Editing an antibody Fv against a bacterial pyrophosphokinase

The binder covers a stretch of helices, loops and strands on bacterial 2-amino-4-hydroxy-6-hydroxymethyldihydropteridine pyrophosphokinase, an enzyme of folate synthesis. This surface mixes acidic and basic side chains with a hydrophobic patch and exposed backbone.

Target sequence: MPSFPTPTDPKARFVSTSSTSNTHHTSENAILIAFGANLPTDQYGAPAQTLKAALEHLAKDGDVLVDCVSSFYETAPVPVSDQPWYVNGVARLSTDLSAHDLLSRLHDVESEFGRVRRERNAARVIDLDLVAYGRELIAEDGGIQVPHPRMAERAFVLLPLRDVAPGWVHPVLNRSVEDLISDLPSDQQIRQQADR

Starting design: VH: EVQLVESGGGLVQPGGSLRLSCAASGFTFDDYEMHWVRQAPGKGLEWVSAISAIRKITYYADSVKGRFTISRDNSKNTLYLQMNSLRAEDTAVYYCARALDGFFSHWGPFDVWGQGTLVTVSS VL: DIQMTQSPSSLSASVGDRVTITCQASQDRIYYVNWYQQKPGKAPKLLIYDASTLDTGVPSRFSGSGSGTDFTFTISSLQPEDIATYYCQQSQYLSLTFGQGTKVEIK

Predicted structure:
């Protein structure tokens, strides 16, 4: 199984080729996506493997680099249901694509991976979402919204975001990721998936 | 068991104000994004406003922006809509709605609706 | 705003007929469309979300499909209790927008 470096992976070192001289490598200016899935696919198997394959596919043409991938987290469905728990994470990217073009690329990857078994399951196959694009603020009627409007409400975004961008500050709320986490309700059920 | 009950509708003159309430029961109100949707007599549905569960971030349709204020009191399980500078075209049945959550990439569908409260704006 | 255009605006059909309602989004790459049923004098009720997923307890005669711009809602065998107005809704981008509704009647 191919894998991406994580901040906490003891076998990998995060190697930044542009770390100290490039604004896209600081936590404050990070380009961040969130990902999630809770159903297997015929082609890739379990949700975590499907998500890894989706990230590889996102980066295949070389115009998007995956700099860092968070730990994967398991989260309970909300509202409570019989659906499997979700696997979630966040990735930090480097790219010259605009926020619009990046979002379009994410949707293309979702479409390619989004095989839905409608007769048997109500849950989604995979989601890829643009969370933040540096410090940009974009709010288009009927279109893109950056930062993502619901990102600050969810442990399954904030905990993995801290893994890859611990110094990140929300550009509208002006609050650090640590502060946002501290204010989350304690009843959002989430746990870090064991390393594999 | 899950229930939403709106109140506060009535007759009001143009330029007037009205405050709607929506009492929630049977579920953990604090977990859900809440919305207002309206329906003019004999017409279709129109989304009005949303408020997020935790940060209470508010969103408005252009037709009401600057005139309406959505709020919530999680300790009272109550959603509010303060409507100012009312116009004849604001005449509608106003529904509160709970959004089904669990999805990051889009807004949830409205899985629970109240029965609505009528607002009439007329001279 | 993304406009959702429903067709037809009304229809009459016999019990047992297959009924199809379409909904077209004014922009491409729409994946998250919901369908609601509203009976006279009542609040809307969610039937289908995310284009094709039936809500809990919804009869299997209801179905939905589509992505991109074109979405379809089908009642495979119309029943008397299905007299209602049906609305599509995109829930992908703000402002959230509904189709204008399709009134379904029994002949």
């Amino acid at each position: 199984m191919p894998s991406f470096p994580t901040p906490t992976d003891p076998k990998a070192r995060f190697v930044s080729t542009s770390s100290t001289s490039n604004t896209h490598h600081t936590s404050e200016n990070a380009i961040l996506i969130a990902f999630g899935a809770n159903l297997p696919t015929d082609q890739y198997g379990a949700p975590a493997q499907t998500l890894k394959a989706a990230l590889e596919h996102l980066a295949k043409d070389g115009d998007v680099l995956v700099d860092c991938v968070s730990s994967f987290y398991e989260t309970a469905p909300v509202p409570v249901s019989d659906q499997p728990w979700y696997v979630n994470g966040v990735a930090r990217l480097s790219t010259d694509l605009s926020a619009h073009d990046l979002l379009s690329r994410l949707h293309d990857v979702e479409s390619e991976f989004g095989r839905v078994r409608r007769e048997r399951n109500a849950a989604r196959v995979i989601d890829l979402d643009l969370v933040a694009y540096g410090r940009e603020l974009i709010a288009e009627d009927g279109g893109i919204q950056v930062p993502h409007p619901r990102m600050a409400e969810r442990a399954f975004v904030l905990l993995p975001l801290r893994d890859v961008a611990p110094g990140w500050v929300h550009p509208v709320l002006n609050r650090s990721v640590e502060d946002l986490i501290s204010d989350l309700p304690s009843d959002q059920q989430i746990r870090q998936q064991a390393d594999r | 068991e899950v229930q939403l009950v709106e109140s506060g509708g009535g007759l009001v003159q143009p330029g007037g104000s009205l405050r709607l309430s929506c009492a929630a029961s049977g579920f953990t109100f604090d977990d859900y994004e809440m919305h207002w949707v309206r329906q003019a007599p004999g017409k279709g549905l129109e989304w009005v406003s949303a408020i997020s569960a935790i940060r209470k971030i508010t969103y408005y349709a252009d037709s009401v922006k600057g005139r309406f204020t959505i709020s919530r009191d999680n300790s009272k399980n109550t959603l509010y809509l303060q409507m100012n500078s009312l116009r004849a075209e604001d005449t509608a049945v106003y529904y509160c709605a709970r959004a089904l959550d669990g999805f990051f990439s889009h807004w949830g569908p409205f899985d629970v609706w109240g029965q609505g409260t009528l607002v009439t704006v007329s001279s | 705003d993304i406009q959702m255009t429903q067709s037809p605006s009304s229809l009459s059909a016999s019990v047992g007929d297959r009924v199809t309602i379409t909904c077209q989004a004014s922009q491409d790459r729409i994946y998250y469309v919901n369908w609601y049923q509203q009976k006279p004098g009542k609040a809307p009720k969610l039937l289908i979300y995310d284009a094709s997923t039936l809500d809990t307890g919804v009869p299997s005669r209801f179905s939905g499909s589509g992505s991109g711009t074109d979405f379809t809602f089908t009642i495979s065998s119309l029943q008397p209790e299905d007299i209602a107005t049906y609305y599509c809704q995109q829930s992908q981008y703000l402002s959230l927008t509904f189709g204008q509704g399709t009134k379904v009647e029994i002949k």

Every structure and binding effect here is computed, and none is measured. Numbering runs sequentially along each chain, with no antibody scheme applied. Binder residues are marked VH or VL, and each candidate is built on the incumbent, the best design so far.

The first candidate is VL Y93L. In CDR-L3, VL Tyr93 rests against target Gly142 and Gly143. Predicted binding, Y93L versus the incumbent: weaker. The model cannot place the variant with confidence, so its contacts are unknown. Glycines expose flat backbone, which a ring may cover better than a branched side chain.

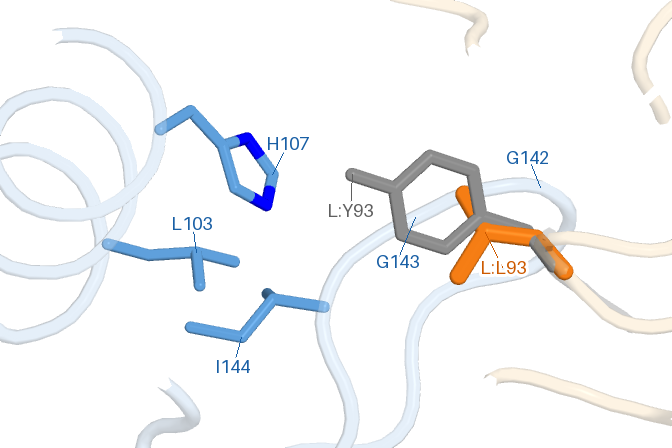
VL Y93L laid onto the incumbent's pose near target His107, Gly142 and Gly143, with the old side chain gray, the new one orange and target residues blue. In every panel, a dashed line is a polar contact in that particular model; the text follows the consensus of the predictions, so the two can differ.

VL Y93E puts an acid in place of the same glycine-covering ring. Set against the incumbent, its predicted binding is inferior. Again no reliable pose emerges. Glutamate offers no flat face, and its charge may be unwelcome beside a target loop carrying Glu140 and Asp141.

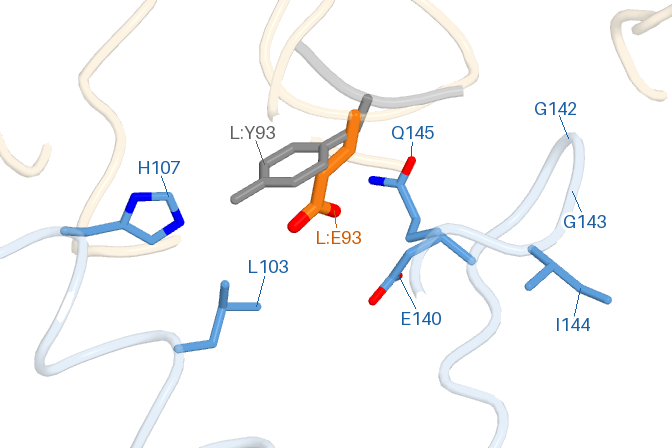
VL Y93E with target His107, Glu140, Gly142 and Gly143.

VL Y93F keeps the ring that meets those glycines and removes its hydroxyl. In the model, this renders the binder less sticky toward the target, with an uncertain pose. A ring alone is evidently insufficient. The hydroxyl probably matters too, although the starting contacts show no partner for it.

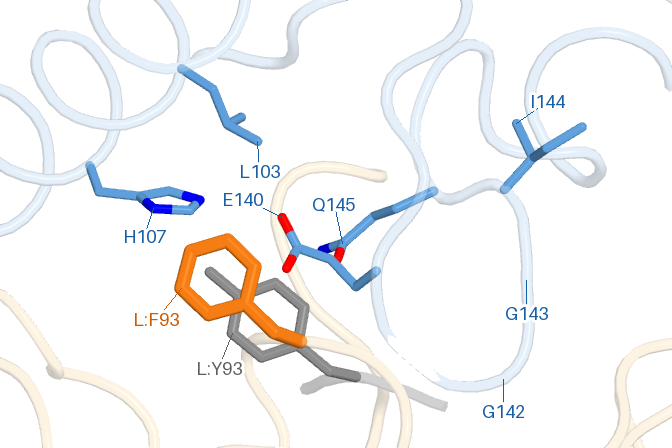
VL Y93F with target Leu103, His107, Gly142 and Gly143.

VH I54S edits CDR-H2, where the isoleucine packs against target Glu153 and Pro185 and hydrogen-bonds to Glu153 through its backbone. According to the prediction, I54S makes the binder worse at holding the target. No dependable pose results. Serine could keep the backbone bond, so the likelier loss is nonpolar bulk against the proline.

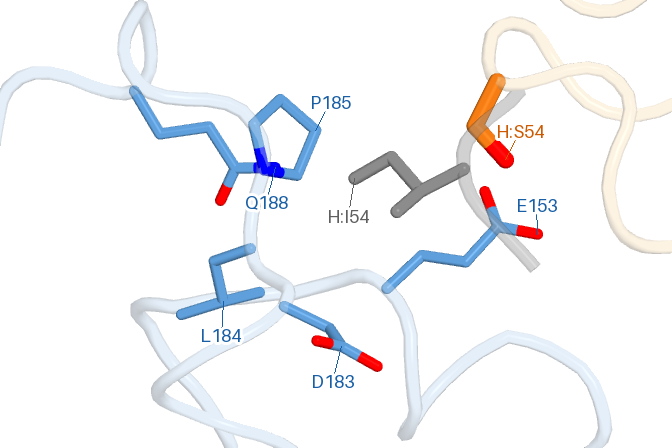
VH I54S with target Glu153, Leu184 and Pro185.

VL Y32R replaces a CDR-L1 tyrosine that only grazes target Arg124 and Asp127. The variant is predicted to bind more strongly than the incumbent. VL Arg32 forms a salt bridge with Asp127, which plausibly outweighs its closeness to the like-charged Arg124. Elsewhere, VL Tyr31 shifts its packing from target His107 to Arg124, and CDR-H3 gains packing on target Gly36 while losing backbone hydrogen bonds. Y32R is carried forward.

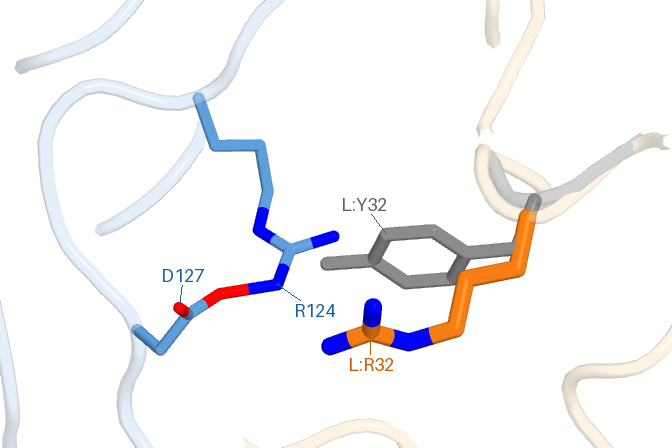
VL Y32R with target Arg124 and Asp127.

VL R29K alters a CDR-L1 arginine that forms a salt bridge with target Asp108 and hydrogen-bonds to both the side chain and backbone of target Ser104. Computed binding, R29K versus the incumbent: weaker. Lysine keeps the salt bridge and the side-chain bond but misses the backbone, and VL Tyr31 comes off target Arg124. New contacts form elsewhere, yet arginine's broader set of hydrogen-bond donors seems to count for more.

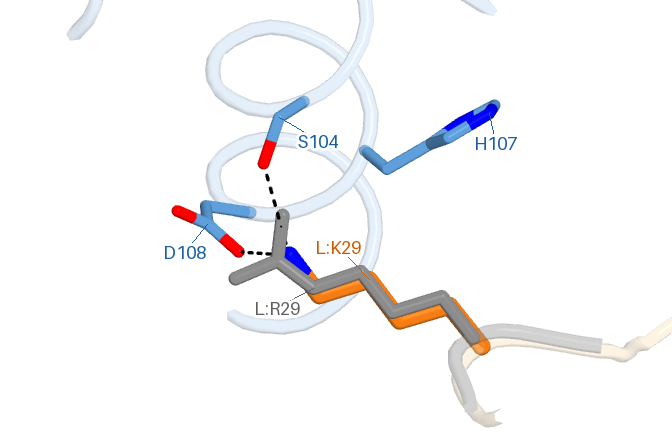
VL R29K with target Ser104, His107 and Asp108.

VH S52T adds a methyl group to a CDR-H2 serine that packs against target Glu153 and hydrogen-bonds to it. Compared with the incumbent, the variant's modelled binding is superior. Threonine makes the same contacts, and VH Ile57 loses its packing on target Leu173, so the contacts do not explain the gain. The branched side chain may steady the loop. S52T joins Y32R in the incumbent.

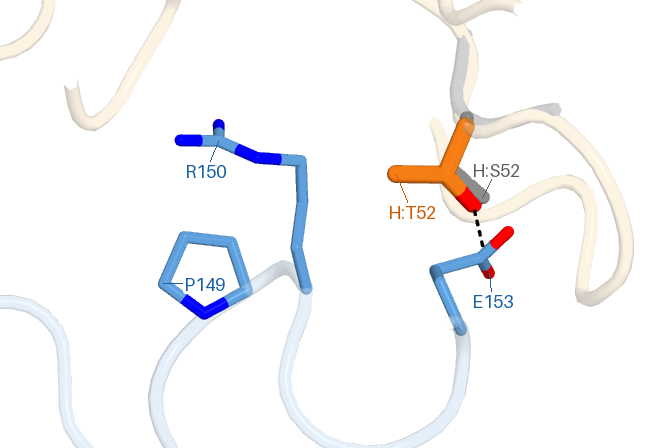
VH S52T with target Pro149, Arg150 and Glu153.

VL I30R+T53N changes a residue in CDR-L1 and another in CDR-L2, neither in steady contact with the target. The pair is predicted to render the binder far less sticky, and the complex has no trustworthy pose. One possibility is that VL Arg30 crowds positive charge near VL Arg32 and target Arg124, but this candidate cannot separate the two edits. Both are dropped.

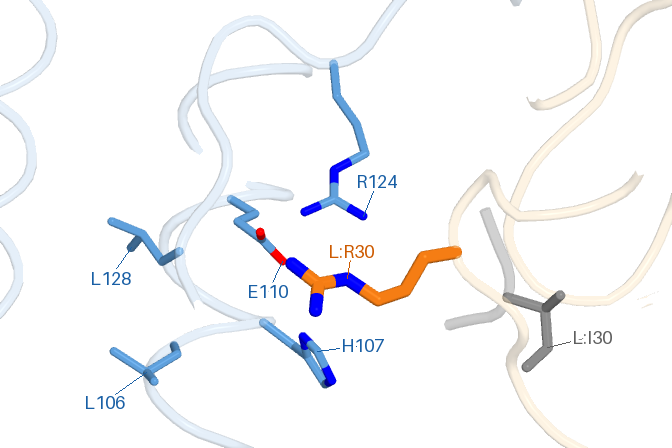
VL I30R laid onto the incumbent's pose, with target His107, Glu110 and Arg124.

VL Y31T+Y93Q replaces two tyrosines. In this incumbent, VL Tyr31 hydrogen-bonds to target Ser111 and packs on Arg124, while VL Tyr93 covers the glycines and hydrogen-bonds to target His107. By the prediction, the pair makes the binder far worse at holding the target. The pose is unresolved and neither edit can be singled out. Still, the His107 bond suggests a role for the hydroxyl that Y93F lacks.

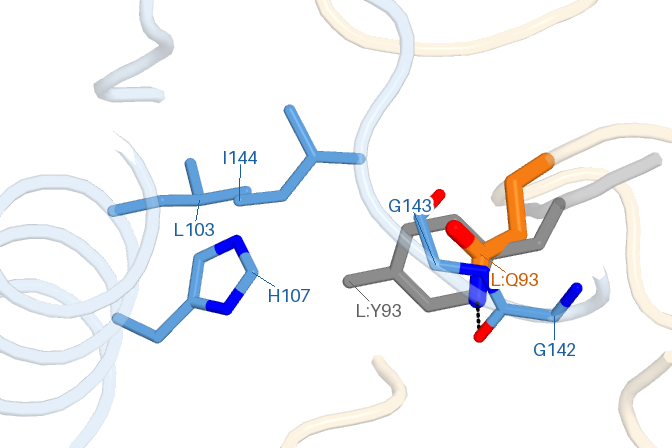
VL Y93Q with target His107, Gly142 and Gly143.

VL L94W enlarges a CDR-L3 residue whose contact is a backbone-to-backbone hydrogen bond with target Gly142. The variant is expected to bind far less strongly than the incumbent. Tryptophan keeps that bond, packs on target Glu140 and Asp141, and hydrogen-bonds to the Glu140 backbone. Neighboring VL Ser95, however, loses its backbone bond to Asp141. The bulky ring may disturb how the loops meet, though the contacts hardly account for so large a drop.

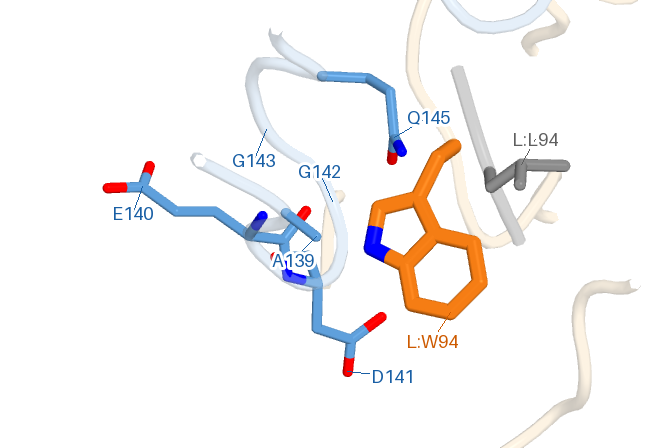
VL L94W with target Glu140, Asp141 and Gly142.

VL T53N now appears alone, at a position with no lasting target contact. Predicted binding, T53N versus the incumbent: about equivalent. Asparagine also finds no partner, and the threonine stays. This points to I30R, alone or in combination, as the source of the loss in I30R+T53N.

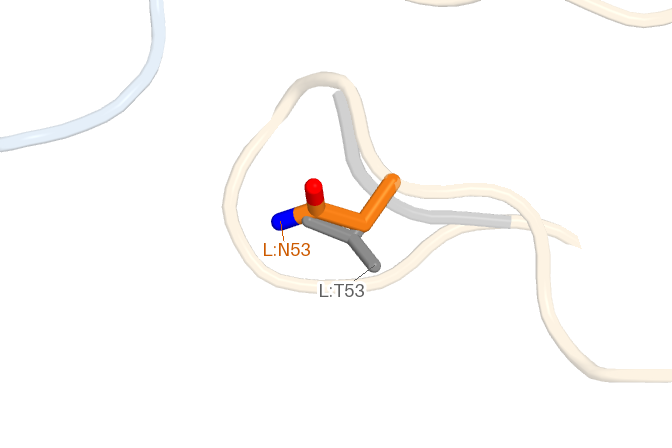
VL T53N, with no target residue close enough to be drawn.

VH E33R+D101F replaces two acids. VH Glu33 in CDR-H1 forms a salt bridge with target Arg150, and VH Asp101 in CDR-H3 pairs with both Arg150 and Arg154. Set against the incumbent, the variant's computed binding is far inferior. It cannot be placed reliably. Removing both countercharges and adding an arginine probably makes a poor match for this basic patch, though each edit's share is unknown.

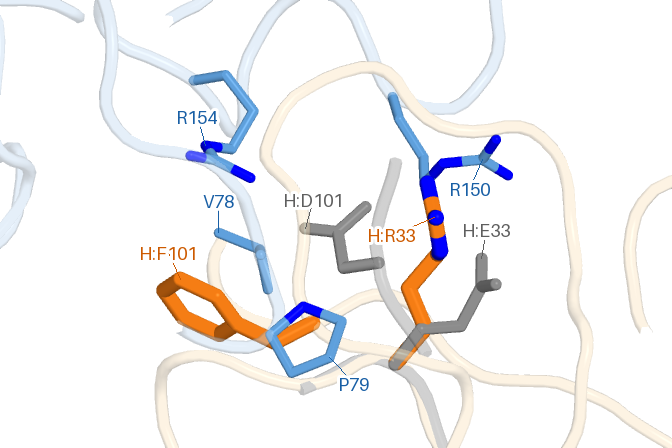
VH E33R+D101F laid onto the incumbent's pose, with target Val78, Pro79, Arg150 and Arg154.

VL I30R+R32Y moves an arginine along CDR-L1. VL Ile30 has no steady contact, while VL Arg32 pairs with target Asp127 close to Arg124. In the model, the pair renders the binder stickier toward the target. VL Arg30 packs on target His107 and hydrogen-bonds to it, though it too lies near Arg124, and the restored VL Tyr32 makes only glancing contact. VL Arg29 leaves target Ser104 and Asp108 for the Gly142 backbone. Since I30R fares badly in the candidate that retains VL Arg32, the loop seems to favor arginine at one of these positions but not both. Both edits are carried forward.

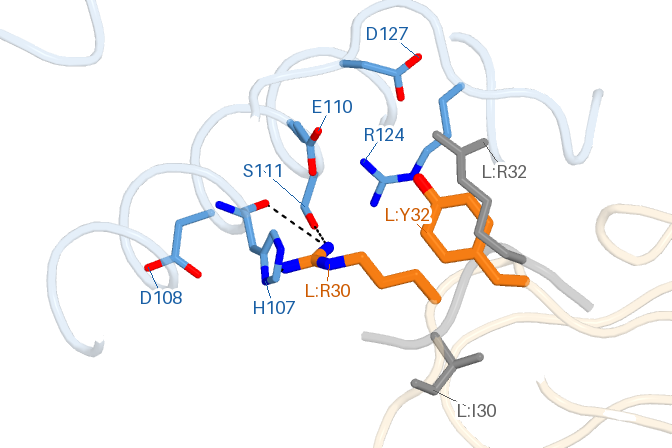
VL I30R+R32Y with target His107, Glu110, Arg124 and Asp127.

VL S52G removes a CDR-L2 side chain that just brushes target Ala122. According to the prediction, the binder is no better or worse at holding the target. Glycine makes no steady contact, and although VL Asp50 gains a salt bridge with target Arg124 and VH Phe103 a backbone bond to target Arg150, the position appears peripheral. The serine stays.

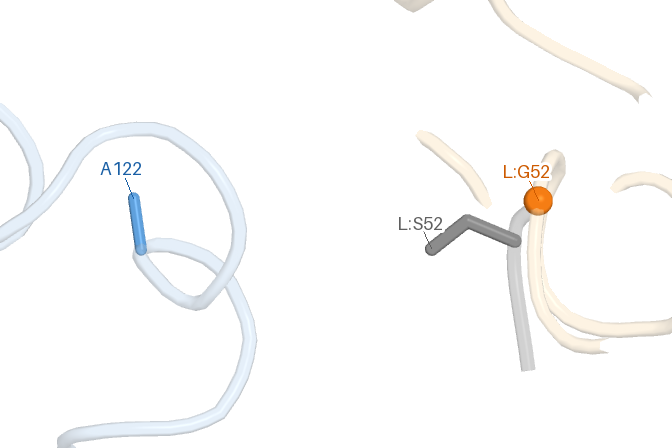
VL S52G with target Ala122.

VH R55Q+VL R30K changes both chains. VH Arg55 packs on target Ala152, Glu153 and Leu180, hydrogen-bonds to the Ala152 and Leu180 backbones, and pairs with Asp183 near the like-charged Arg175. VL Arg30 holds target His107. The variant is predicted to bind about as strongly as the incumbent. VH Gln55 keeps the packing, adds target Leu173, and trades the salt bridge and those backbone partners for hydrogen bonds to Arg175 and Asp183. VL Lys30 leaves His107 for salt bridges with target Glu110 and Asp127. Gains and losses may cancel, within or between the edits, and neither is kept.

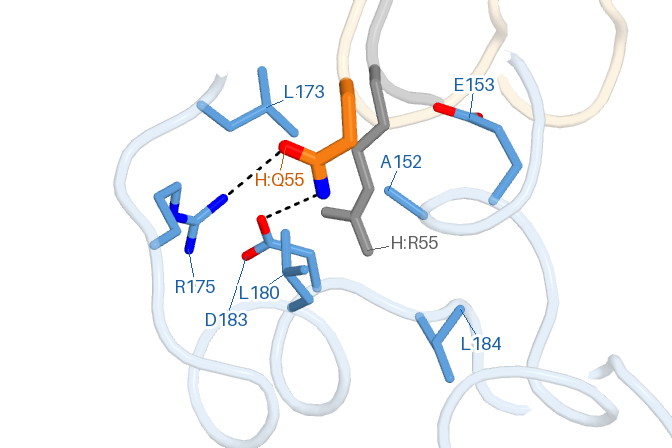
VH R55Q with target Ala152, Glu153, Arg175, Leu180 and Asp183.

The best design overall differs from the start by VH S52T and VL I30R, with VL Tyr32 restored. Its predicted binding is far better than the start's, and its modelled interface is confident.

Final design: VH: EVQLVESGGGLVQPGGSLRLSCAASGFTFDDYEMHWVRQAPGKGLEWVSAITAIRKITYYADSVKGRFTISRDNSKNTLYLQMNSLRAEDTAVYYCARALDGFFSHWGPFDVWGQGTLVTVSS VL: DIQMTQSPSSLSASVGDRVTITCQASQDRRYYVNWYQQKPGKAPKLLIYDASTLDTGVPSRFSGSGSGTDFTFTISSLQPEDIATYYCQQSQYLSLTFGQGTKVEIK

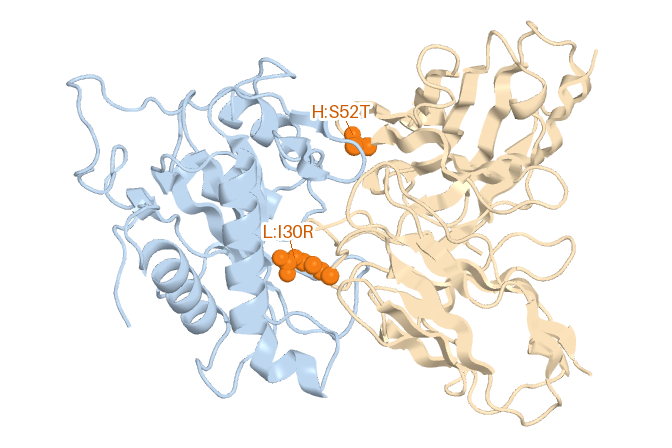
The whole final complex, target pale blue and binder pale orange, with side chains that differ from the start as orange spheres.

Against this target, the predictions favor an interface centered on CDR-H3. VH Phe104 fills the hydrophobic patch of target Val131, Met151, Phe156 and Val157, and VH Trp107 covers target Pro149, although neither is edited here. Acids at VH 33 and 101 answer target Arg150 and Arg154. Around target Glu153, the preference is for threonine at VH 52, nonpolar bulk at VH 54 and a long polar side chain at VH 55.

On the light chain, the predictions favor tyrosine at VL 93 over the target's glycines, leucine at VL 94, and arginine over lysine at VL 29. They also favor a positive charge at VL 30 or 32, toward target His107, Glu110 and Asp127, with VL Arg30 and Tyr32 the best pairing seen. VL 52 and 53 appear tolerant. The changes to avoid are arginines at both VL 30 and 32, replacing VL Tyr93, tryptophan at VL 94, serine at VH 54, and replacing both VH acids together.